# Mutations in a nanobody against a bacterial DUF2283 domain-containing protein

The target was a bacterial DUF2283 domain-containing protein, or possibly one domain of it: MKPLKVTYDGEANAAYIYLTDPQVQPKSAYTYPCDPIAVDGMINLDFDRSGVLIGIEVLAADSKLPPFLLESAERIDRKGS

Starting nanobody, numbered sequentially along the chain: QVQLVESGGGLVQAGGSLRLSCAASGRTSSIQAMGWYRQAPGKQRELVAAINRDGSTEYGDFVKGRFTISRGNAKNTVYLQMNSLSVEDTAVYYCAAMIRARPFYDLSNENQYHYWGQGTQVTVSS

This is the structural model for those sequences.
């Protein structure tokens, strides 16, 4: 069983949780924005053309995701300037 | 956190030209793409033009050939040069920015843009 891929950009304070099979390169056909008031921020769901959930985008990630997940995530903002 | 401020809107006669500007501030190094959307009364918001970090561009089908998107030297500002304007171009024009932290992006999908300006009115008179 392989762990899910999670990326974190600390500069943008945004994370992405991949729900794709690593052997597949799907395209997001639909992006569903969760109610920004209800979730106190921006959480978006990506679906392929068949309606399968392929990823979750989380803004304000340091307040929306637990620290252990962000600490283990692949950093995509390694250079600070 | 990114803030976007549009300018350059106004009243213009049909056949005329107008140049819109959008200045980004805040965490601008995180921006993957910037673009322009417009919304006319009673219509859905639609892509006008977008420019990716790598300089590639995308235009709405109705706009191709008349409008040009470009980036300023500092790369925190985008411009929309609108030529050959007609009454059908009357709308509120919004600047939008997409953050680089997402894969599977589509410059024409408005739900993937994270930050939006307040909008600037463009009115084309006959």
């Amino acid at each position: 069983m392989k762990p899910l891929k999670v990326t974190y950009d600390g500069e943008a304070n945004a994370a992405y949780i991949y729900l794709t099979d690593p052997q597949v390169q799907p395209k997001s056909a639909y992006t569903y924005p969760c109610d920004p008031i209800a979730v106190d921020g921006m959480i978006n769901l990506d679906f392929d053309r068949s309606g399968v959930l392929i990823g979750i985008e989380v803004l304000a990630a340091d307040s929306k995701l637990p620290p252990f997940l962000l600490e283990s995530a692949e950093r995509i903002d390694r250079k600070g300037s | 956190q990114v803030q976007l401020v549009e300018s350059g809107g106004g009243l213009v006669q049909a056949g005329g030209s107008l140049r819109l500007s959008c200045a980004a501030s805040g965490r601008t190094s995180s921006i993957q793409a910037m673009g322009w959307y417009r919304q006319a009364p009673g219509k859905q918001r639609e892509l006008v033009a977008a420019i990716n970090r790598d300089g590639s561009t995308e235009y709405g089908d109705f706009v191709k050939g008349r409008f040009t998107i470009s980036r300023g030297n500092a790369k925190n500002t985008v411009y929309l040069q609108m030529n050959s304007l007609s009454v059908e171009d009357t709308a509120v024009y919004y600047c939008a920015a997409m953050i680089r932290a997402r894969p599977f992006y589509d410059l024409s999908n408005e739900n993937q843009y994270h930050y939006w300006g307040q909008g600037t009115q463009v009115t084309v008179s006959s």

All structures and effects on binding described here were predicted by computation, and none was measured in a laboratory.

1. Mutation of alanine 101 to isoleucine, in the binder's CDR3 loop, gave a candidate predicted to bind more tightly than the starting design. Alanine had rested against target Asp9 and Ala14, whereas isoleucine spread over the target's strand residues Thr7, Ala14, Ala15, Tyr16 and Glu57. The larger hydrophobic side chain probably filled space that alanine had left empty. Binder Arg102 also gained a hydrogen bond to target Thr31, while binder Ser30 drew away from target Ala12. This candidate became the running best.

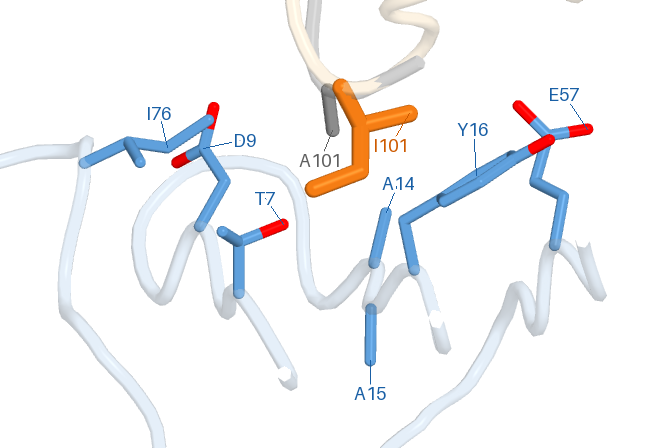
Alanine 101 to isoleucine, with the old side chain in gray, the new one in orange and target residues, including Thr7, Ala14 and Tyr16, in blue. These views use one predicted model apiece and draw its polar contacts as dashes; a bond that most other predictions lack is treated as absent in the text.

2. Changing asparagine 111 to tyrosine in CDR3 was predicted to weaken binding, and the mutation was dropped. Both side chains lay against target Thr31, but only asparagine formed a hydrogen bond to its backbone. The aromatic ring apparently offered nothing to replace that bond.

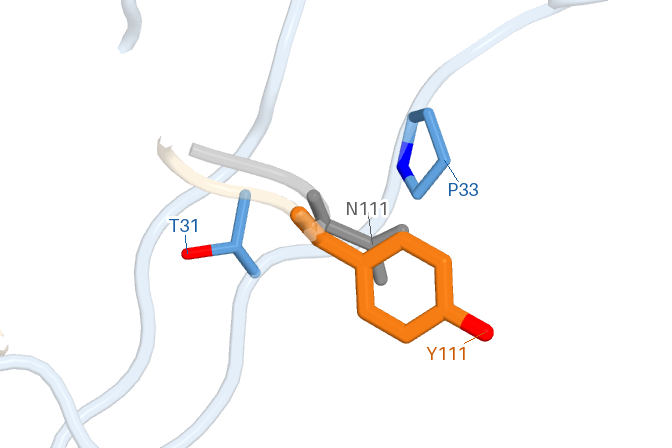
Asparagine 111 to tyrosine, beside target Thr31 and Pro33.

3. The candidate carrying serine 30 to glycine, in CDR1, was predicted to bind worse and was set aside. Serine had only grazed target Asp9 and Ala12, and glycine made no consistent contact. Binder Arg100 lost its salt bridge to target Glu11 and gained a hydrogen bond to the backbone of target Ile76. Glycine's flexibility may have unsettled the neighboring loops.

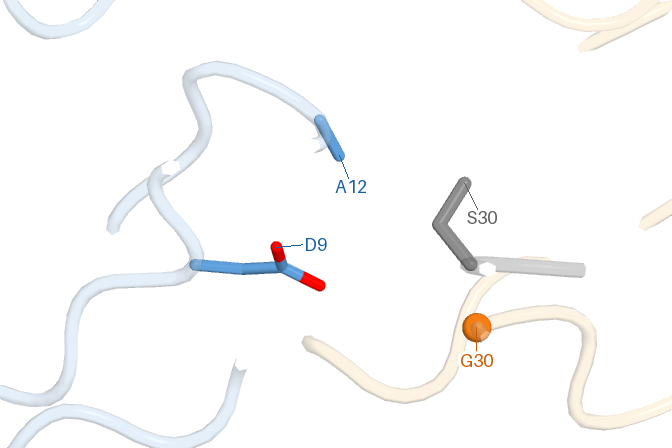
Serine 30 to glycine, near target Asp9 and Ala12.

4. With isoleucine 99 to leucine in CDR3, the nanobody was predicted to bind better. Isoleucine had brushed target Ala12, Ala14 and Leu59, and leucine brushed only Ala12, so direct contact did not explain the gain. Elsewhere, binder Ser30 acquired a hydrogen bond to target Asp9, and binder Phe104 met target Lys27, suggesting that the differently branched side chain let the loops settle more favorably. The running best now carried both Leu99 and Ile101.

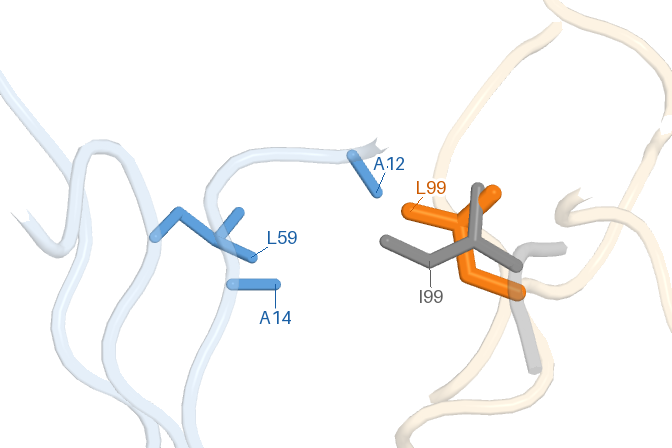
Isoleucine 99 to leucine, with target Ala12, Ala14 and Leu59.

5. Mutation of arginine 100 to asparagine in CDR3 produced a candidate predicted to bind far more weakly, and it was not kept. Arginine had formed salt bridges with target Asp9 and Glu11 and lain against Ile76 and Asp77. The short, neutral asparagine only skimmed Asp9 and Ile76, and binder Ile101 also lost part of its packing. This acidic patch appeared to favor a long, positively charged side chain.

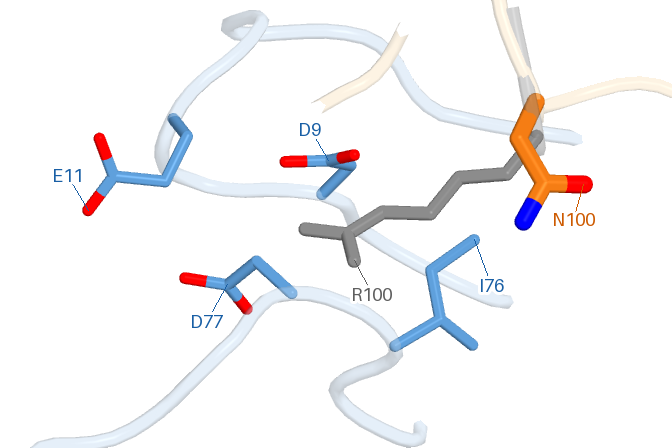
Arginine 100 to asparagine, among target Asp9, Glu11, Ile76 and Asp77.

6. The next candidate, proline 103 to phenylalanine in CDR3, was predicted to bind much worse and was discarded. Proline had sat against the target's aromatic Tyr16 and Tyr18. The mutant could not be placed reliably on the target, so its contacts could not be interpreted. Loss of proline's backbone constraint and the added bulk were both possible causes.

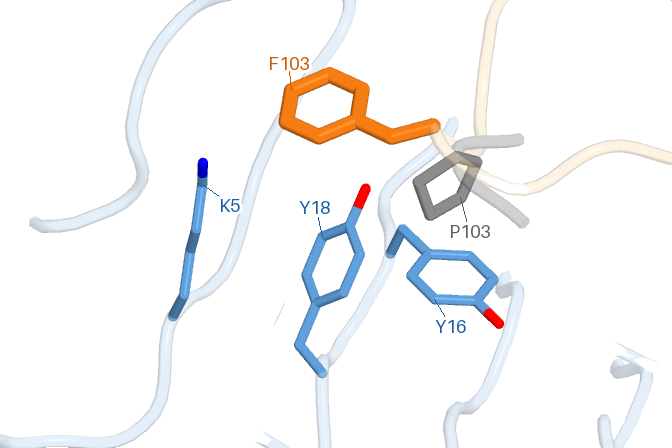
Proline 103 to phenylalanine, with target Lys5, Tyr16 and Tyr18.

7. Changing histidine 114 to alanine in CDR3 weakened predicted binding, so histidine was retained. It had formed a hydrogen bond to target Glu57 and packed against both Glu57 and Leu59, whereas alanine kept only the Leu59 contact. Binder Arg100 also lost its salt bridges to target Asp9 and Glu11. New packing by binder Arg27, Leu99 and Ile101 evidently did not offset these polar losses.

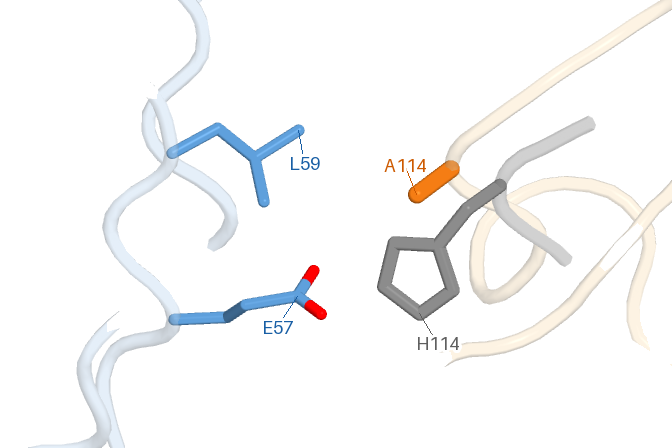
Histidine 114 to alanine, beside target Glu57 and Leu59.

8. A candidate with histidine 114 to lysine was predicted to bind far worse than the running best and was rejected. Although lysine can pair with glutamate, here it touched target Leu59 and did not engage Glu57. Among other losses, binder Arg100 gave up its salt bridge to target Glu11. Positive charge on a flexible chain seemed no substitute for the geometry of the histidine ring.

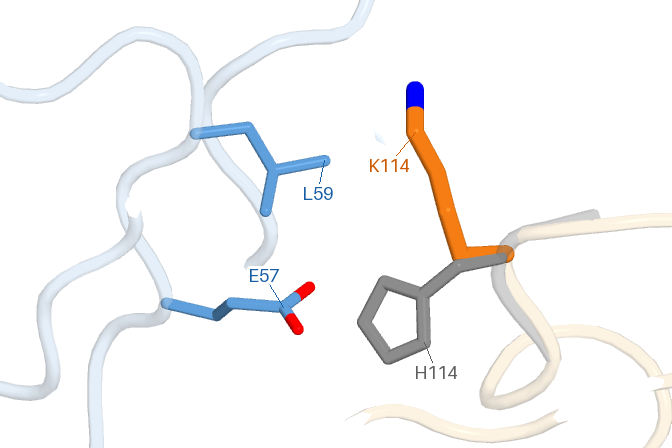
Histidine 114 to lysine, with target Glu57 and Leu59.

9. After mutation of isoleucine 101 to leucine, the nanobody was predicted to bind more weakly, and isoleucine stayed. Leucine covered much the same target surface, exchanging Tyr8 for Ile76. However, binder Ser30 lost its hydrogen bond to target Asp9, and binder Arg102 lost both its bond to target Thr31 and its packing against Glu57. Isoleucine's branch close to the backbone may have helped to position these other binder residues.

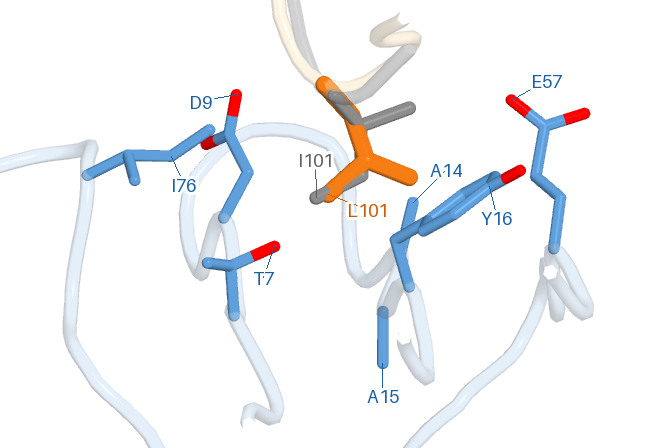
Isoleucine 101 to leucine, with target residues including Thr7, Tyr16, Glu57 and Ile76.

10. Histidine 114 to tyrosine gave a candidate predicted to bind worse, leaving the running best unchanged. Tyrosine kept the contact with target Leu59 but, like alanine and lysine, lost the hydrogen bond and packing with Glu57. Added contacts from binder Ile101 to target Ile76 and from binder Asn111 to target Pro33 did not compensate. The loss shared by all three replacements pointed to Glu57 as the likely reason histidine was preferred.

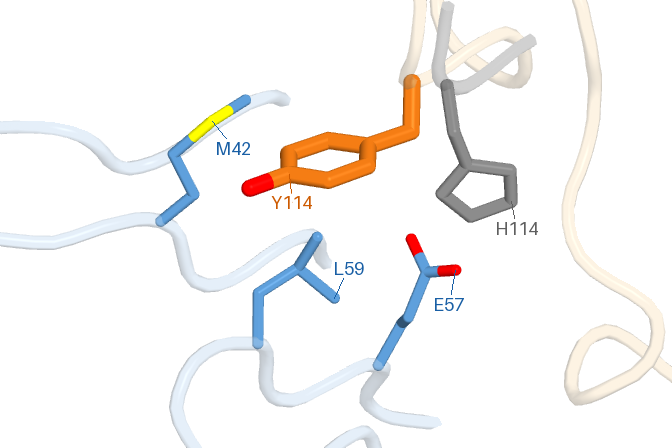
Histidine 114 to tyrosine, near target Met42, Glu57 and Leu59.

11. With isoleucine 101 to lysine, predicted binding was much weaker, and the mutation was not carried forward. Lysine left the strand surface that isoleucine had covered, instead lying against target Ile76 and forming a hydrogen bond to its backbone. The salt bridges of binder Arg100 and the hydrogen bond of binder Ser30 disappeared too. A charged side chain was probably ill suited to the largely nonpolar patch around target Ala14 and Tyr16.

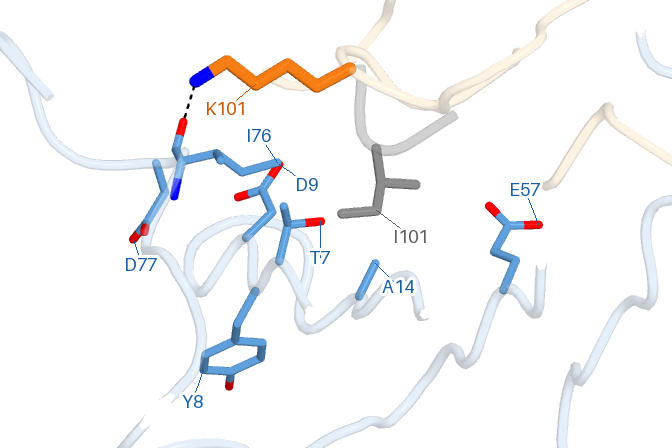
Isoleucine 101 to lysine, with target residues including Thr7, Ala14, Ile76 and Asp77.

12. The candidate carrying phenylalanine 104 to leucine, in CDR3, was predicted to bind about as well as the running best and did not replace it. Phenylalanine had contacted target Tyr16, Tyr18, Thr20, Pro26, Lys27, Ser28 and Ile54, with a main-chain hydrogen bond to the Ser28 backbone. Leucine met only target Gln25 and Lys27, and binder Gln112 lost a hydrogen bond to target Ser28. The contacts did not explain why so extensive a loss was tolerated.

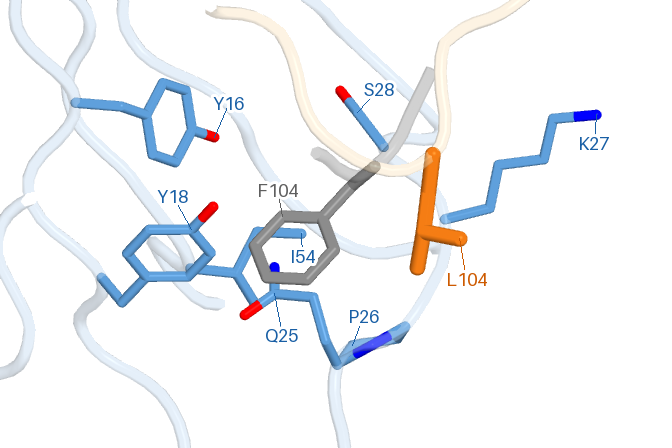
Phenylalanine 104 to leucine, with target Tyr16, Tyr18, Gln25 through Ser28, and Ile54.

13. Mutation of glutamine 112 to tryptophan in CDR3 was predicted to make binding far weaker and was dropped. Glutamine had formed hydrogen bonds to target Thr31 and to both the side chain and backbone of Ser28. No dependable bound arrangement emerged with tryptophan. Its large ring may not have fitted this polar site.

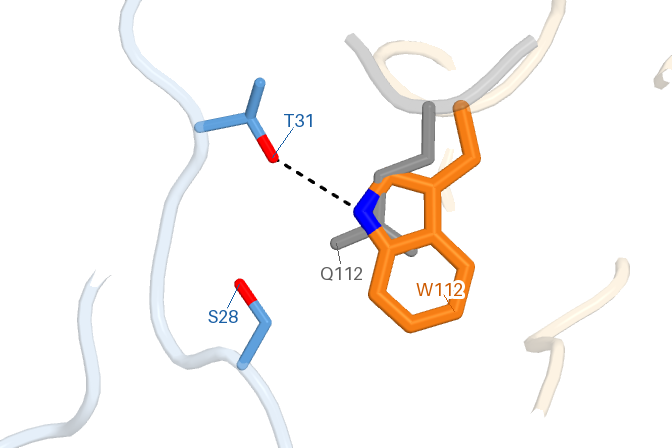
Glutamine 112 to tryptophan, beside target Ser28 and Thr31.

14. Mutation of glutamine 112 to asparagine yielded a candidate predicted to bind more tightly. The shorter amide kept a hydrogen bond to target Thr31 but released Ser28. Binder Asn111 gained packing against target Pro33, while binder Phe104 lost its contact with target Lys27 and its backbone bond to Ser28. A closer fit around Thr31 and Pro33 may have outweighed these losses, although the contacts alone did not establish this. Asn112 joined Leu99 and Ile101 in the running best.

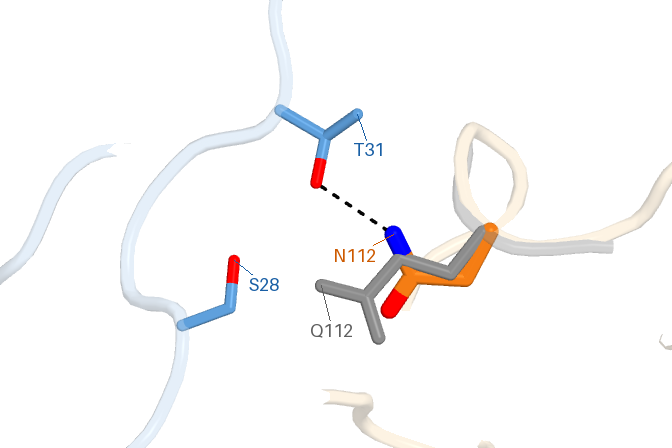
Glutamine 112 to asparagine, beside target Ser28 and Thr31.

15. Changing aspartate 106 to leucine in CDR3 left predicted binding essentially unchanged, and aspartate was kept. It had made no lasting contact with the target, and leucine only grazed target Ser28, while binder Asn111 lost its packing against target Pro33. The position probably lay too near the edge of the interface for a hydrophobic side chain to help.

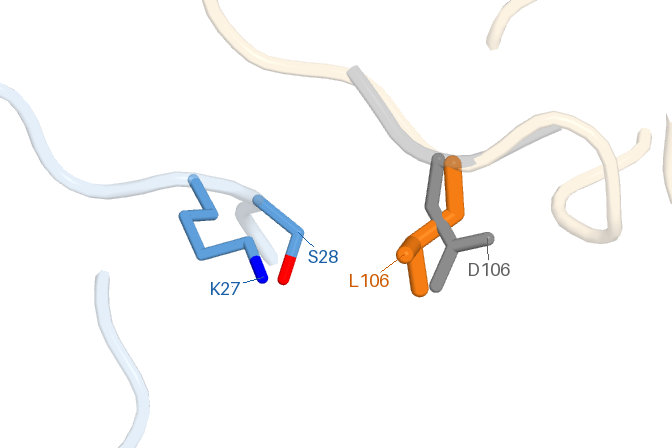
Aspartate 106 to leucine, near target Lys27 and Ser28.

16. A candidate with proline 103 to isoleucine was predicted to bind far worse, so proline remained. As with phenylalanine, the bound position was too uncertain to show what became of the packing against target Tyr16 and Tyr18. The poor showing of both an aromatic and an aliphatic replacement suggested that proline's compact ring or its hold on the loop mattered more than hydrophobicity alone.

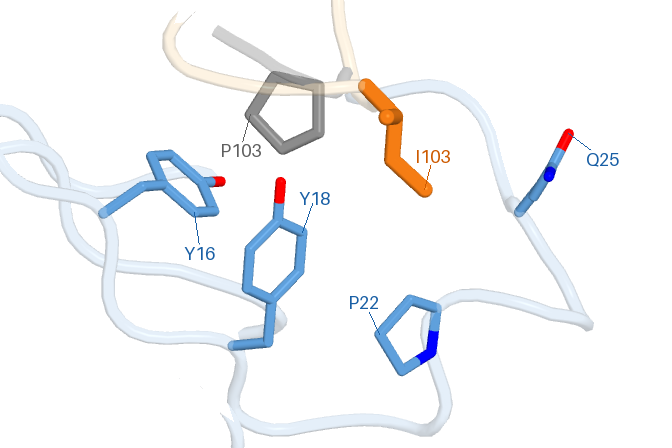
Proline 103 to isoleucine, with target Tyr16, Tyr18, Pro22 and Gln25.

The best design overall was candidate 14, which combined isoleucine 99 to leucine, alanine 101 to isoleucine and glutamine 112 to asparagine. It was predicted to bind far better than the starting nanobody, and its interface was modelled with moderate confidence.

Final sequence: QVQLVESGGGLVQAGGSLRLSCAASGRTSSIQAMGWYRQAPGKQRELVAAINRDGSTEYGDFVKGRFTISRGNAKNTVYLQMNSLSVEDTAVYYCAAMLRIRPFYDLSNENNYHYWGQGTQVTVSS

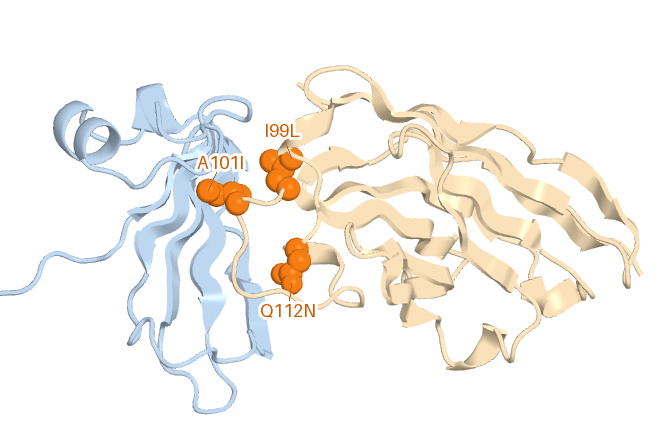
The whole final complex, with the target in pale blue, the binder in pale orange and the side chains that differ from the start as orange spheres.

Taken together, the predictions favored an interface carried mainly by CDR3. They called for a long cation, Arg100, at target Asp9 and Glu11, followed by a branched hydrophobic residue, Ile101, over the target's strands. They also favored the rigid Pro103 against target Tyr16 and Tyr18, the short amides Asn111 and Asn112 at target Thr31, and the hydrogen-bonding ring of His114 at target Glu57. Binder Leu99 appeared to help indirectly, and binder Ser30 was preferred to glycine. Binder Arg102 formed salt bridges with target Asp46 and Glu57 but was never varied, while binder positions 104 and 106 accepted leucine without benefit.

The predictions argued most strongly against shortening and neutralizing binder residue 100, placing lysine at 101 or 114, exchanging Pro103 for a larger hydrophobic residue, and putting a bulky ring at 112. They also disfavored tyrosine at 111 or 114, where it sacrificed a hydrogen bond. Among similar side chains, shape mattered, with isoleucine preferred to leucine at binder position 101 and the reverse at 99.